# Mutating a nanobody against a MerR family transcriptional regulator

The target is a MerR family transcriptional regulator from an unclassified Phenylobacterium.

Target sequence, possibly a single domain: MSASPEFSLTQLSRTYGVTPRAIRHYDDVGLIKPHRNRANRRRLDLAERDRLLFILRLREAGLGLGEISRIVAVGRRHGPSEQLARACDALSDRIVDLECALPPKPASVEAAVSVLKALETEMAA

Starting nanobody, numbered sequentially along the chain: EVQLVESGGGLVQAGESLRLSCAASGSISRIYFMGWYRQPPGKQREGVAAISLSDHTWYAESVKGRFAISKANAKNTVYLQMNSLRPEDTAVYYCKVYDDYGGYWGQGTQVTVSS

Predicted structure:
């Protein structure tokens, strides 16, 4: 029987371009919940790896960790559909702020729109 | 193939009010941003007000406290209530929206405020 997949911080860093320090910080602030193996090293299961990827996507759009924490909390309490809806609301709010900023930040708007489009595509499927 | 239909512009006296409307129709995906811009005579187009999916709003400093943006839930319509109008508010007013496929502009509606 195969074991359930789990992922080391080094493996996640190599695969997704996130630093091990950033992953440890997300654990320290409660955004992800790794377990410890026999060597006392952090490991993520598949669910926590997917949560990390969701966090990284929102970070790419420029959301702060405080707001991401609230979105993740909605997901844990109310499920993935409500999490997605809350994330889309937050990205839409950010698009308003960026589009209307002085000076304008078009690259930042493009990043937020791209993430929001990806999330809306998932909801439509 | 999104179409924006603006209405509510016109000629008014200083101190009066107008309400602009912008309805989006056609092959619309979900709209993430609705906003109003204006172009005063001989000047560049400038942002006036904007609203998000969750009713988060932004206002230019020159209109804050006098103008109010709102939208009709799920009707793809945005409104601009313009109170205490001044001659400096004279401009062509444009609606802008973003959806999954990009940004769209209306054709504009003239607002003229006389003293």
């Amino acid at each position: 029987m195969s074991a359930s997949p789990e992922f080391s911080l080094t493996q996640l860093s190599r695969t997704y371009g996130v630093t091990p320090r950033a992953i440890r910080h997300y654990d320290d602030v409660g955004l992800i919940k790794p377990h410890r193996n026999r060597a006392n090293r952090r490991r993520l299961d598949l669910a926590e790896r997917d949560r990390l990827l969701f966090i990284l996507r929102l970070r790419e759009a420029g959301l702060g960790l405080g707001e991401i924490s609230r979105i993740v909390a909605v997901g844990r309490r109310h499920g993935p559909s409500e999490q997605l809806a809350r994330a889309c609301d937050a990205l839409s709010d950010r698009i308003v702020d960026l589009e209307c900023a002085l000076p304008p930040k078009p690259a930042s708007v493009e990043a937020a729109v791209s993430v929001l489009k990806a999330l809306e595509t998932e909801m439509a499927a | 193939e999104v179409q924006l239909v603006e209405s509510g512009g016109g000629l008014v006296q200083a101190g009066e009010s107008l309400r602009l409307s912008c309805a989006a129709s056609g092959s619309i995906s979900r709209i993430y941003f609705m906003g109003w811009y204006r172009q005063p005579p001989g000047k560049q187009r400038e942002g006036v007000a904007a609203i998000s999916l969750s009713d988060h709003t932004w206002y230019a400093e020159s209109v804050k406290g006098r103008f109010a943006i709102s939208k009709a839930n799920a009707k793809n319509t945005v409104y601009l209530q313009m109170n205490s109008l001044r001659p400096e508010d004279t401009a062509v007013y444009y609606c802008k929206v973003y959806d999954d496929y990009g940004g769209y502009w209306g054709q504009g509606t003239q607002v003229t405020v006389s003293s």

All structures and binding effects described here are predictions, not measurements, and may be mistaken.

## 1. S52K

The starting nanobody is the first template, the leading design against which a candidate is judged. S52K replaces a CDR2 serine that rests against the target's Ser92 and Asp93 and hydrogen-bonds to the aspartate.

The mutation is expected to reduce affinity sharply, and no reliable complex emerges. Although lysine complements aspartate in charge, it is probably too long for a space where serine already meets the target helix.

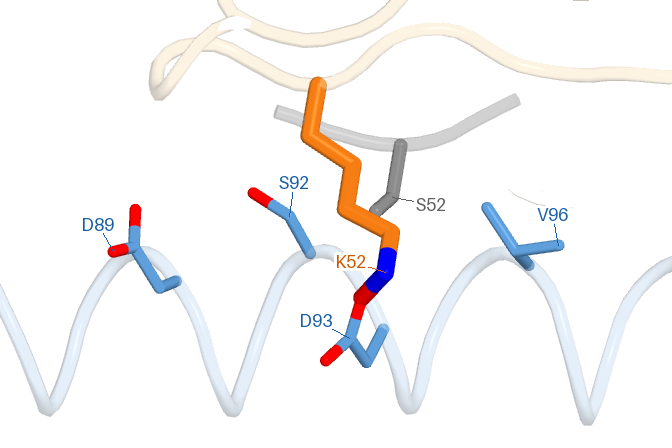
S52K beside target Asp89, Ser92, Asp93 and Val96, with the old side chain in gray, the new one in orange and target residues in blue. In every panel, a dashed line is a polar contact in that particular model; a bond that most other predictions lack is treated as absent in the text.

## 2. Y32K, F33T and L53I

In CDR1, Tyr32 lies against the target's Leu116 and makes a backbone hydrogen bond to Ser92, while Phe33 covers target Ile95, Val96 and Glu99. In CDR2, Leu53 touches target Cys88 and Ser92, with its own backbone bond to the serine.

Changing all three gives a much poorer predicted binder whose placement is uncertain. Stripping two aromatic rings from a partly nonpolar surface is a plausible cause, though the mutations cannot be judged separately.

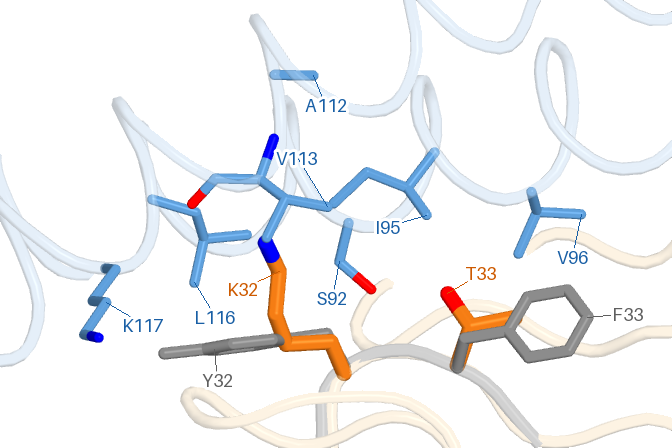
F33T and Y32K, overlaid on the template's pose, near target Ser92, Ile95, Val96 and Leu116.

## 3. H56N

His56 of CDR2 sits against the target's Asp93 and Val96 and hydrogen-bonds to Asp97.

The asparagine candidate scores below the template. Its side chain only grazes Asp93, and the other two contacts disappear. Asparagine can form hydrogen bonds, but it seems to lack the reach and flat surface that let the imidazole ring span this site.

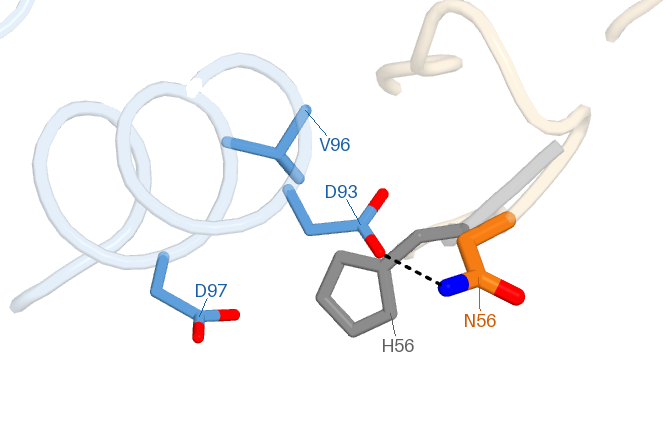
H56N with target Asp93, Val96 and Asp97.

## 4. R30L

Arg30 of CDR1 forms a salt bridge with the target's Glu120.

With leucine here, predicted affinity is essentially unchanged, and the template stays. Leucine leans against Glu120 without pairing with its charge. Either the salt bridge is worth little, as is common for solvent-exposed pairs, or the new nonpolar contact makes up for it.

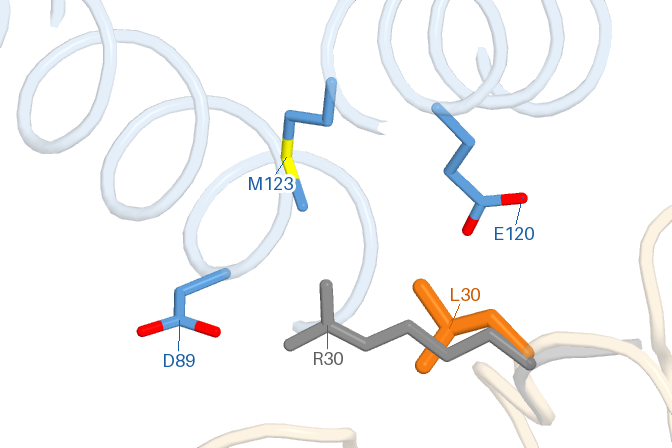
R30L with target Asp89, Glu120 and Met123.

## 5. Y32R

This candidate changes only the nanobody's Tyr32, which touches target Leu116 and bonds through its backbone to Ser92.

It underperforms badly in silico and has no dependable binding position. Arginine retains the backbone atoms that make the bond, so the likely problem is the side chain: a flexible, charged group is a poor substitute for a ring against leucine.

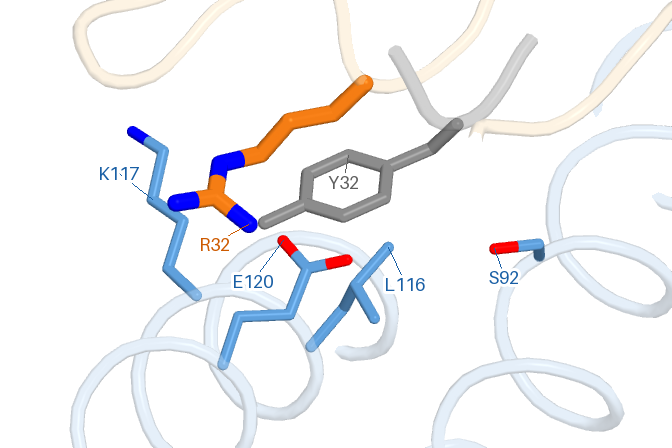
Y32R with target Ser92, Leu116, Lys117 and Glu120.

## 6. Y32G, H56A and Y98V

Three rings give way to smaller residues. Tyr32 contacts the target's Ser92 and Leu116, His56 spans its Asp93, Val96 and Asp97, and Tyr98 of CDR3 both touches and hydrogen-bonds to its Glu99.

The candidate scores far below the template, and its docking is unresolved. Each CDR gives up contact surface at once, which probably leaves too little to hold the nanobody in place. The share of each mutation is unknown.

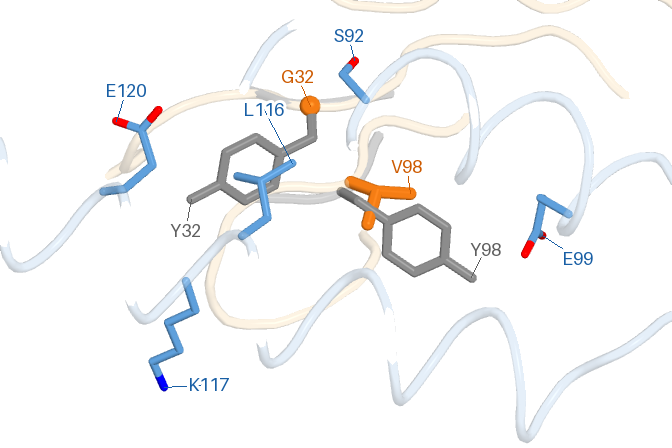
Y32G and Y98V, superimposed on the template's pose, near target Ser92, Glu99 and Leu116.

## 7. A50M, W58F and Y98N

The nanobody's Ala50 just reaches the target's Val96 and Cys100, its Trp58 rests on Cys100, and its Tyr98 touches and bonds to Glu99.

Together these mutations are expected to reduce affinity greatly. No trustworthy complex is available to explain why. Crowding by methionine and the loss of the Tyr98 ring are both possible, but this candidate isolates none of its three changes.

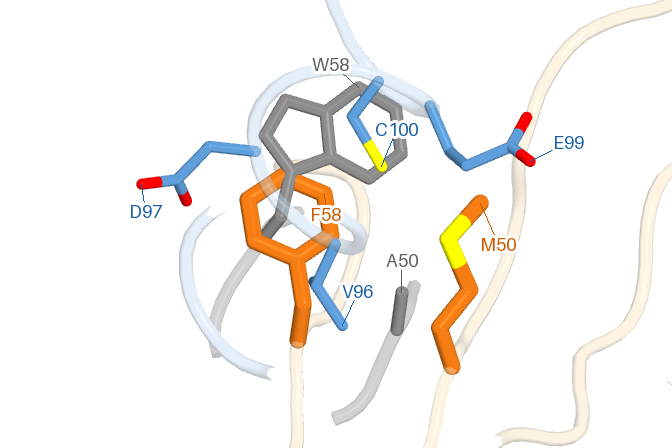
A50M and W58F with target Val96, Asp97, Glu99 and Cys100.

## 8. D100K

D100K reverses the charge of a CDR3 aspartate that lies against the target's Lys117.

The candidate outperforms the template by a wide margin in silico and takes its place. The new lysine still touches Lys117, and the nanobody's Tyr32 gains a hydrogen bond to target Glu120. Judged by Lys117 alone, the swap looks unfavorable. However, the acidic Glu120 lies about one helical turn away, and the target face as a whole is rich in carboxylates, so a positive charge probably suits the wider surroundings better.

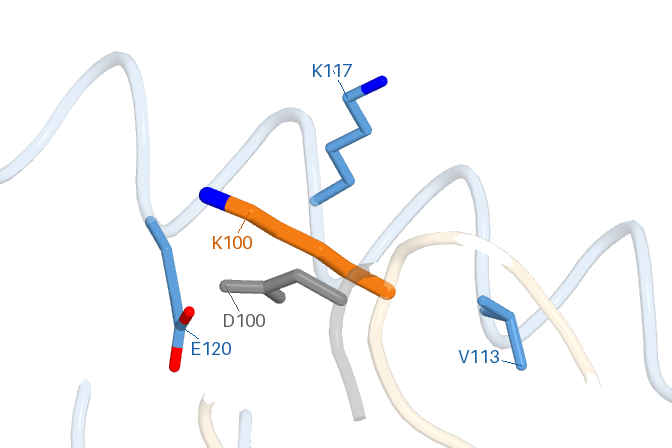
D100K with target Val113, Lys117 and Glu120.

## 9. W58F

On the template that now carries D100K, W58F trims the CDR2 ring that rests on the target's Cys100.

The result is a better predicted binder and becomes the template. Phenylalanine keeps the cysteine contact, while the nanobody's His56 now lies against target Asp97 as well as bonding to it. The smaller ring may let CDR2 settle closer to the helix. This also suggests that W58F was not by itself the trouble in candidate 7.

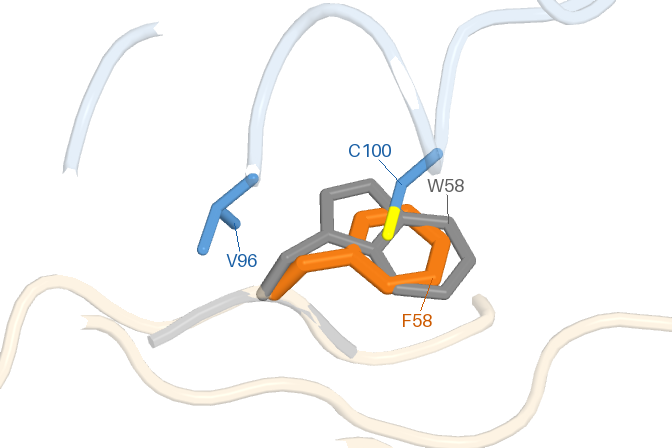
W58F with target Val96 and Cys100.

## 10. R30S

In the current template, the nanobody's Arg30 only brushes the target's Glu120, which forms a salt bridge with Lys100 of CDR3.

R30S is expected to reduce affinity substantially. Serine hydrogen-bonds to Glu120, but the Lys100 bridge is lost. The nanobody's Tyr32 shifts from target Ser92 toward Ile95 and Val113, Leu53 closes on Ser92, and His56 loosens against Asp97. Since uncharged leucine was tolerated on the earlier template, this rearrangement is a likelier cause than the missing charge alone.

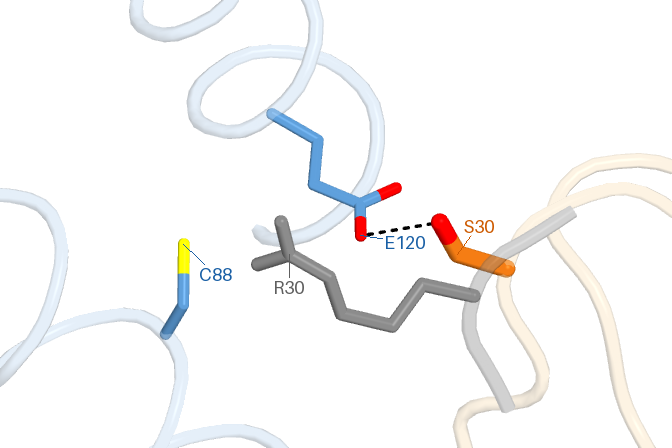
R30S with target Cys88 and Glu120.

## 11. Y32R

Y32R is now made on the template carrying D100K and W58F. Here the tyrosine touches the target's Ser92, Leu116 and Glu120, bonding to Ser92 through its backbone and also to Glu120.

Again the candidate scores far below the template, with no credible docking. Arginine could in principle pair with Glu120, but that prospect apparently cannot replace a rigid ring fitted among several target residues.

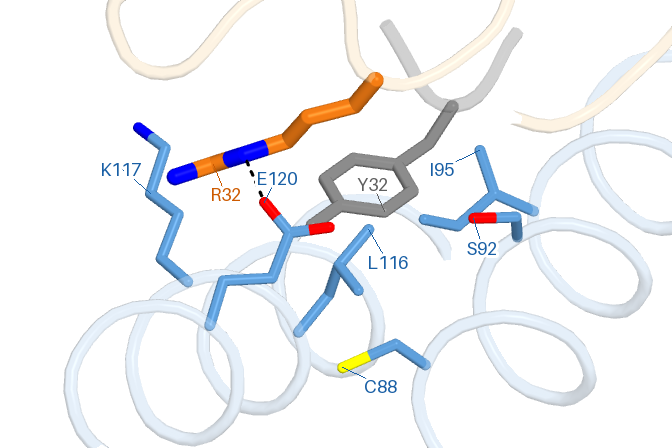
Y32R with target Ser92, Ile95, Leu116, Lys117 and Glu120.

## 12. L53P

The nanobody's Leu53 now engages the target through a backbone hydrogen bond to Ser92.

Proline here makes a much poorer predicted binder. It touches Ser92 but, lacking an amide hydrogen, cannot donate a backbone bond. The nanobody's Tyr32 also loses its hold on Ser92 and its bond to Glu120. New contacts from nanobody Ala50 to target Val96, and from framework Tyr37 to the backbone of target Glu99, seem not to compensate. In this setting, proline appears to unseat CDR1 as well as altering its own loop.

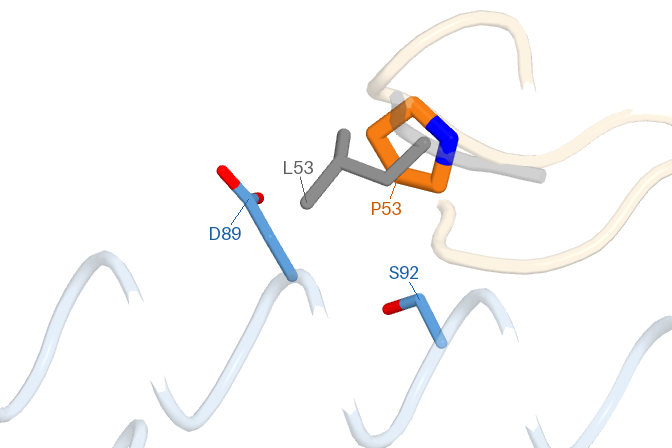
L53P with target Asp89 and Ser92.

## 13. R30S, Y32F and S52G

This candidate shortens Arg30, which skims the target's Glu120, and removes two hydroxyls. One belongs to Tyr32, which contacts target Ser92, Leu116 and Glu120, and the other to Ser52, which touches Ser92 and bonds to Asp93.

The combination underperforms in silico. Phe32 keeps the backbone bond to Ser92 and lies against Ile95, Val113 and Leu116, while Ser30 and Gly52 make only glancing contacts. The hydrogen bonds from these positions to Glu120 and Asp93 are gone, as is the salt bridge from the nanobody's Lys100. Added nonpolar contact seems not to repay the polar losses, though no single mutation can be blamed.

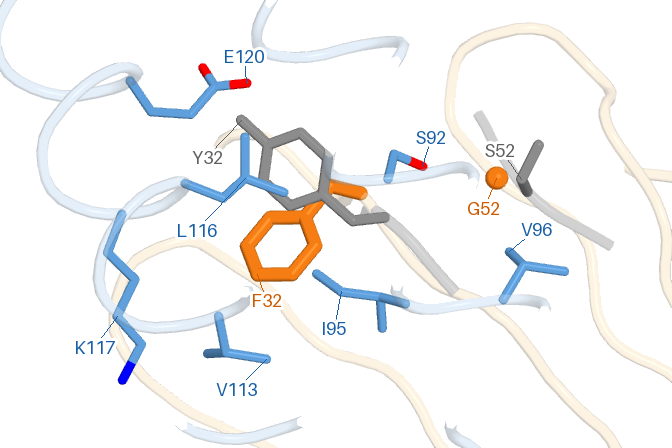
Y32F and S52G with target Ser92, Ile95, Val96, Val113, Leu116 and Glu120.

## 14. S52D

S52D puts an acid in place of the CDR2 serine that touches the target's Ser92 and hydrogen-bonds to Asp93.

Affinity is expected to fall steeply, and the complex cannot be modelled with confidence. A carboxylate facing Asp93 would probably be repelled. Given the result with lysine, the site appears to demand a close fit that neither charged residue provides.

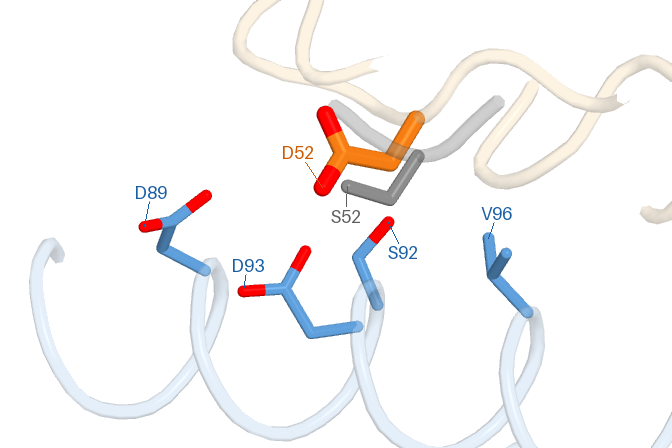
S52D with target Asp89, Ser92, Asp93 and Val96.

## 15. Y32I, H56V and Y98W

The nanobody's Tyr32 links target Ser92, Leu116 and Glu120, and its His56 covers Asp93, Val96 and Asp97. Its Tyr98 lies against target Ile95, Glu99 and Val109, bonding to the glutamate.

This candidate scores well below the template, a large loss. Trp98 keeps a bond to Glu99 and meets Val109, Glu110 and Val113, but Ile32 touches only Val113, and Val56 scarcely reaches Asp89. The two branched residues probably surrender more than tryptophan could add, although their effects are not separated.

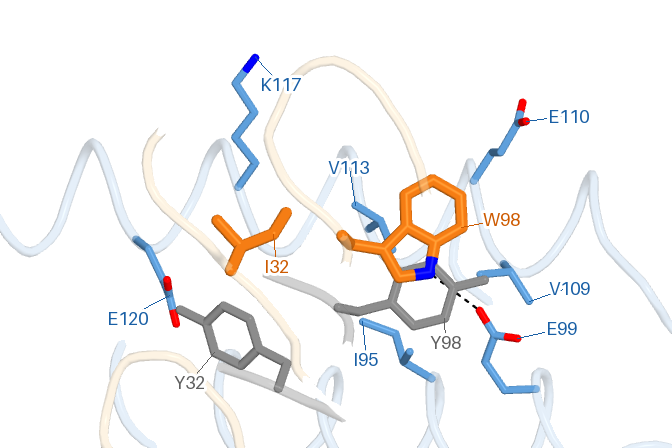
Y98W and Y32I with target Ile95, Glu99, Val109, Glu110, Val113 and Glu120.

## 16. F33R

Phe33 of CDR1 covers the target's Ile95, Val96 and Glu99.

The arginine candidate is a far poorer predicted binder, with no well-defined position on the target. Glu99 offers a possible charge partner, but isoleucine and valine make this patch largely nonpolar. Burying a guanidinium group against them is likely to be costly.

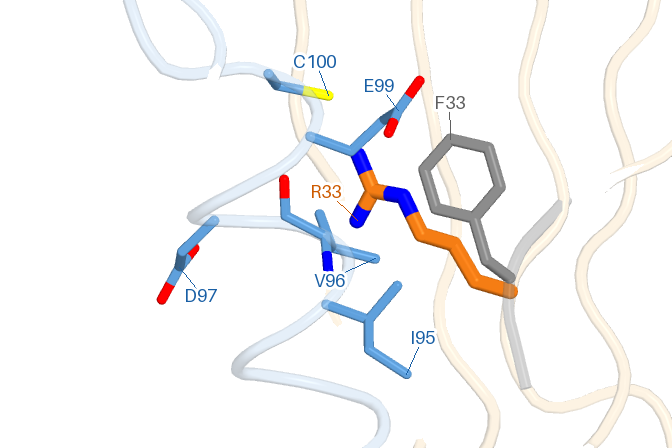
F33R, placed on the template's pose, with target Ile95, Val96, Asp97, Glu99 and Cys100.

## 17. A50M

Ala50 of CDR2 makes only marginal contact with the target's Val96 and Cys100.

A50M alone is expected to reduce affinity. Methionine does reach both residues, and other nanobody contacts form with target Ser92, Val96 and Val113. Yet the nanobody's Tyr32 loses its bond to Glu120 and its close fit against Ser92, and Tyr98 loses its bond to Glu99. Filling the gap with this side chain seems to shift the interface at the expense of polar contacts.

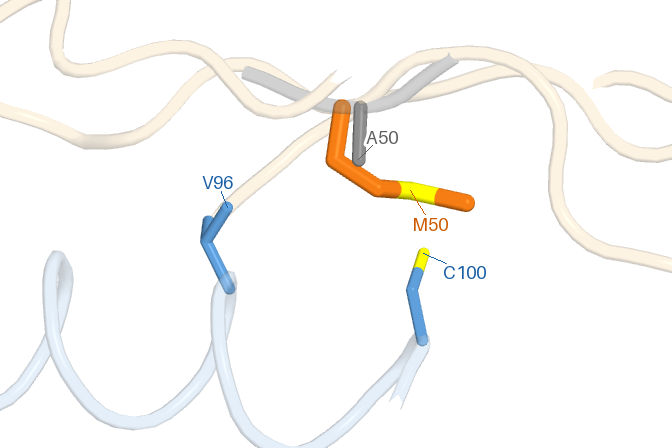
A50M with target Val96 and Cys100.

## 18. A50L, L53P and Y98F

The nanobody's Ala50 sits at the edge of contact with target Val96 and Cys100, and its Leu53 bonds through the backbone to Ser92. Its Tyr98 touches target Ile95, Glu99 and Val109 and hydrogen-bonds to Glu99.

The candidate scores above the template and replaces it, carrying all three mutations forward. Leu50 fits against Val96 and Glu99, Pro53 rests on Ser92, and Phe98 gives up the glutamate bond and lies against Val113. The nanobody's Arg30 gains a salt bridge to target Asp89 and closer contact with Glu120, while Lys100 loses its bridge to Glu120.

Unlike with L53P alone, the nanobody's Tyr32 keeps both hydrogen bonds, and it also reaches target Lys117. The accompanying mutations may allow a seating that accommodates proline, but the gain can be credited only to the set.

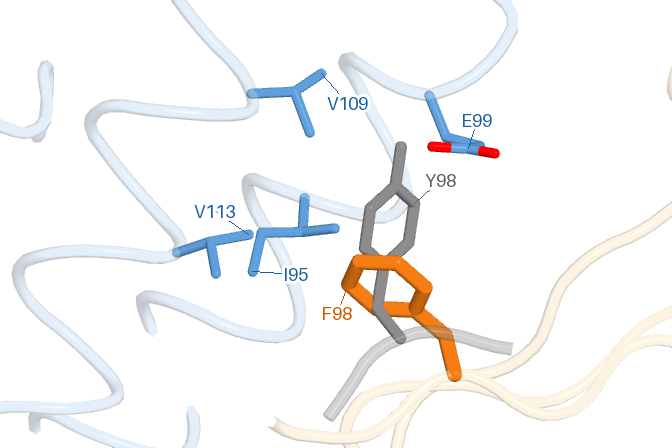
Y98F with target Ile95, Glu99, Val109 and Val113.

## 19. S52N

S52N lengthens the CDR2 residue that touches the target's Ser92 and bonds to Asp93, while keeping it neutral and polar.

The candidate underperforms the template in silico. Asparagine bonds to Asp93 and to both the backbone and side chain of Ser92, and it touches Val96. However, the nanobody's Tyr32 loses its backbone bond to Ser92, Pro53 lifts away from that serine, and Arg30 switches its salt bridge from target Asp89 to Glu120. The larger residue seems to win its own bonds by displacing its neighbors.

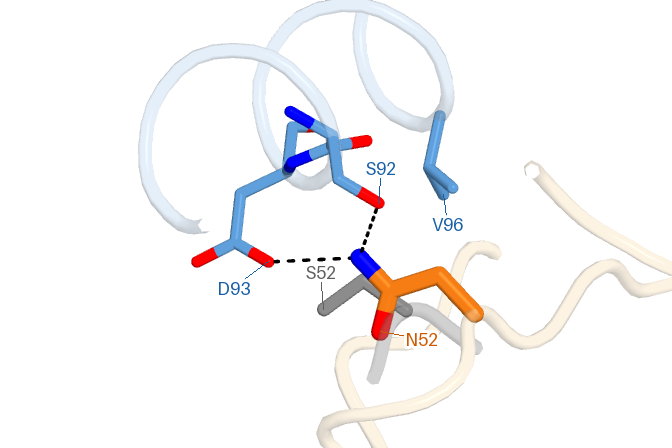
S52N with target Ser92, Asp93 and Val96.

## What the target asks of a binder

The best design is candidate 18, which carries A50L, L53P, W58F, Y98F and D100K. It is a far better predicted binder than the starting nanobody, and its interface is modelled with confidence.

Final sequence: EVQLVESGGGLVQAGESLRLSCAASGSISRIYFMGWYRQPPGKQREGVALISPSDHTFYAESVKGRFAISKANAKNTVYLQMNSLRPEDTAVYYCKVFDKYGGYWGQGTQVTVSS

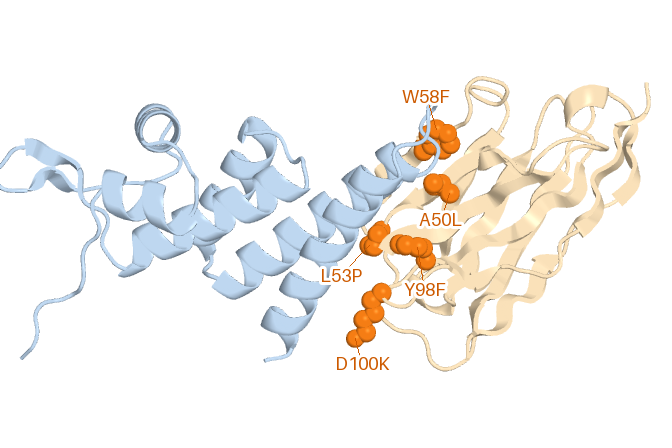
The final complex, with the target in pale blue, the nanobody in pale orange and the side chains that differ from the start as orange spheres.

The target presents a helical face on which nonpolar residues (Ile95, Val96, Val113 and Leu116) lie among acids (Asp89, Asp93, Asp97, Glu99 and Glu120). Against the nonpolar part, the predictions favor aromatic rings at nanobody positions 32 and 33. Tyrosine suits position 32 because it can also bond to Glu120, and phenylalanine is preferred to tryptophan at 58, beside the target's Cys100.

Against the acids, the predictions favor well-fitted hydrogen-bonding groups: a small serine at 52 for Asp93 and a histidine at 56 for Asp97. The nanobody's Ser54, Tyr37 and Lys96, never varied here, add bonds to target Asp93 and Glu99. Lysine is strongly preferred to aspartate at nanobody position 100. Position 30 tolerates leucine in the starting design but not serine in a later one, and Leu50, Pro53 and Phe98 are supported only as a group.

The predictions disfavor arginine in place of the CDR1 rings, charge or extra bulk at 52, a shorter residue at 56, and methionine at 50 or proline at 53 as lone changes. A new contact is best judged by what happens around it, especially whether the nanobody's Tyr32 keeps its bonds to the target's Ser92 and Glu120.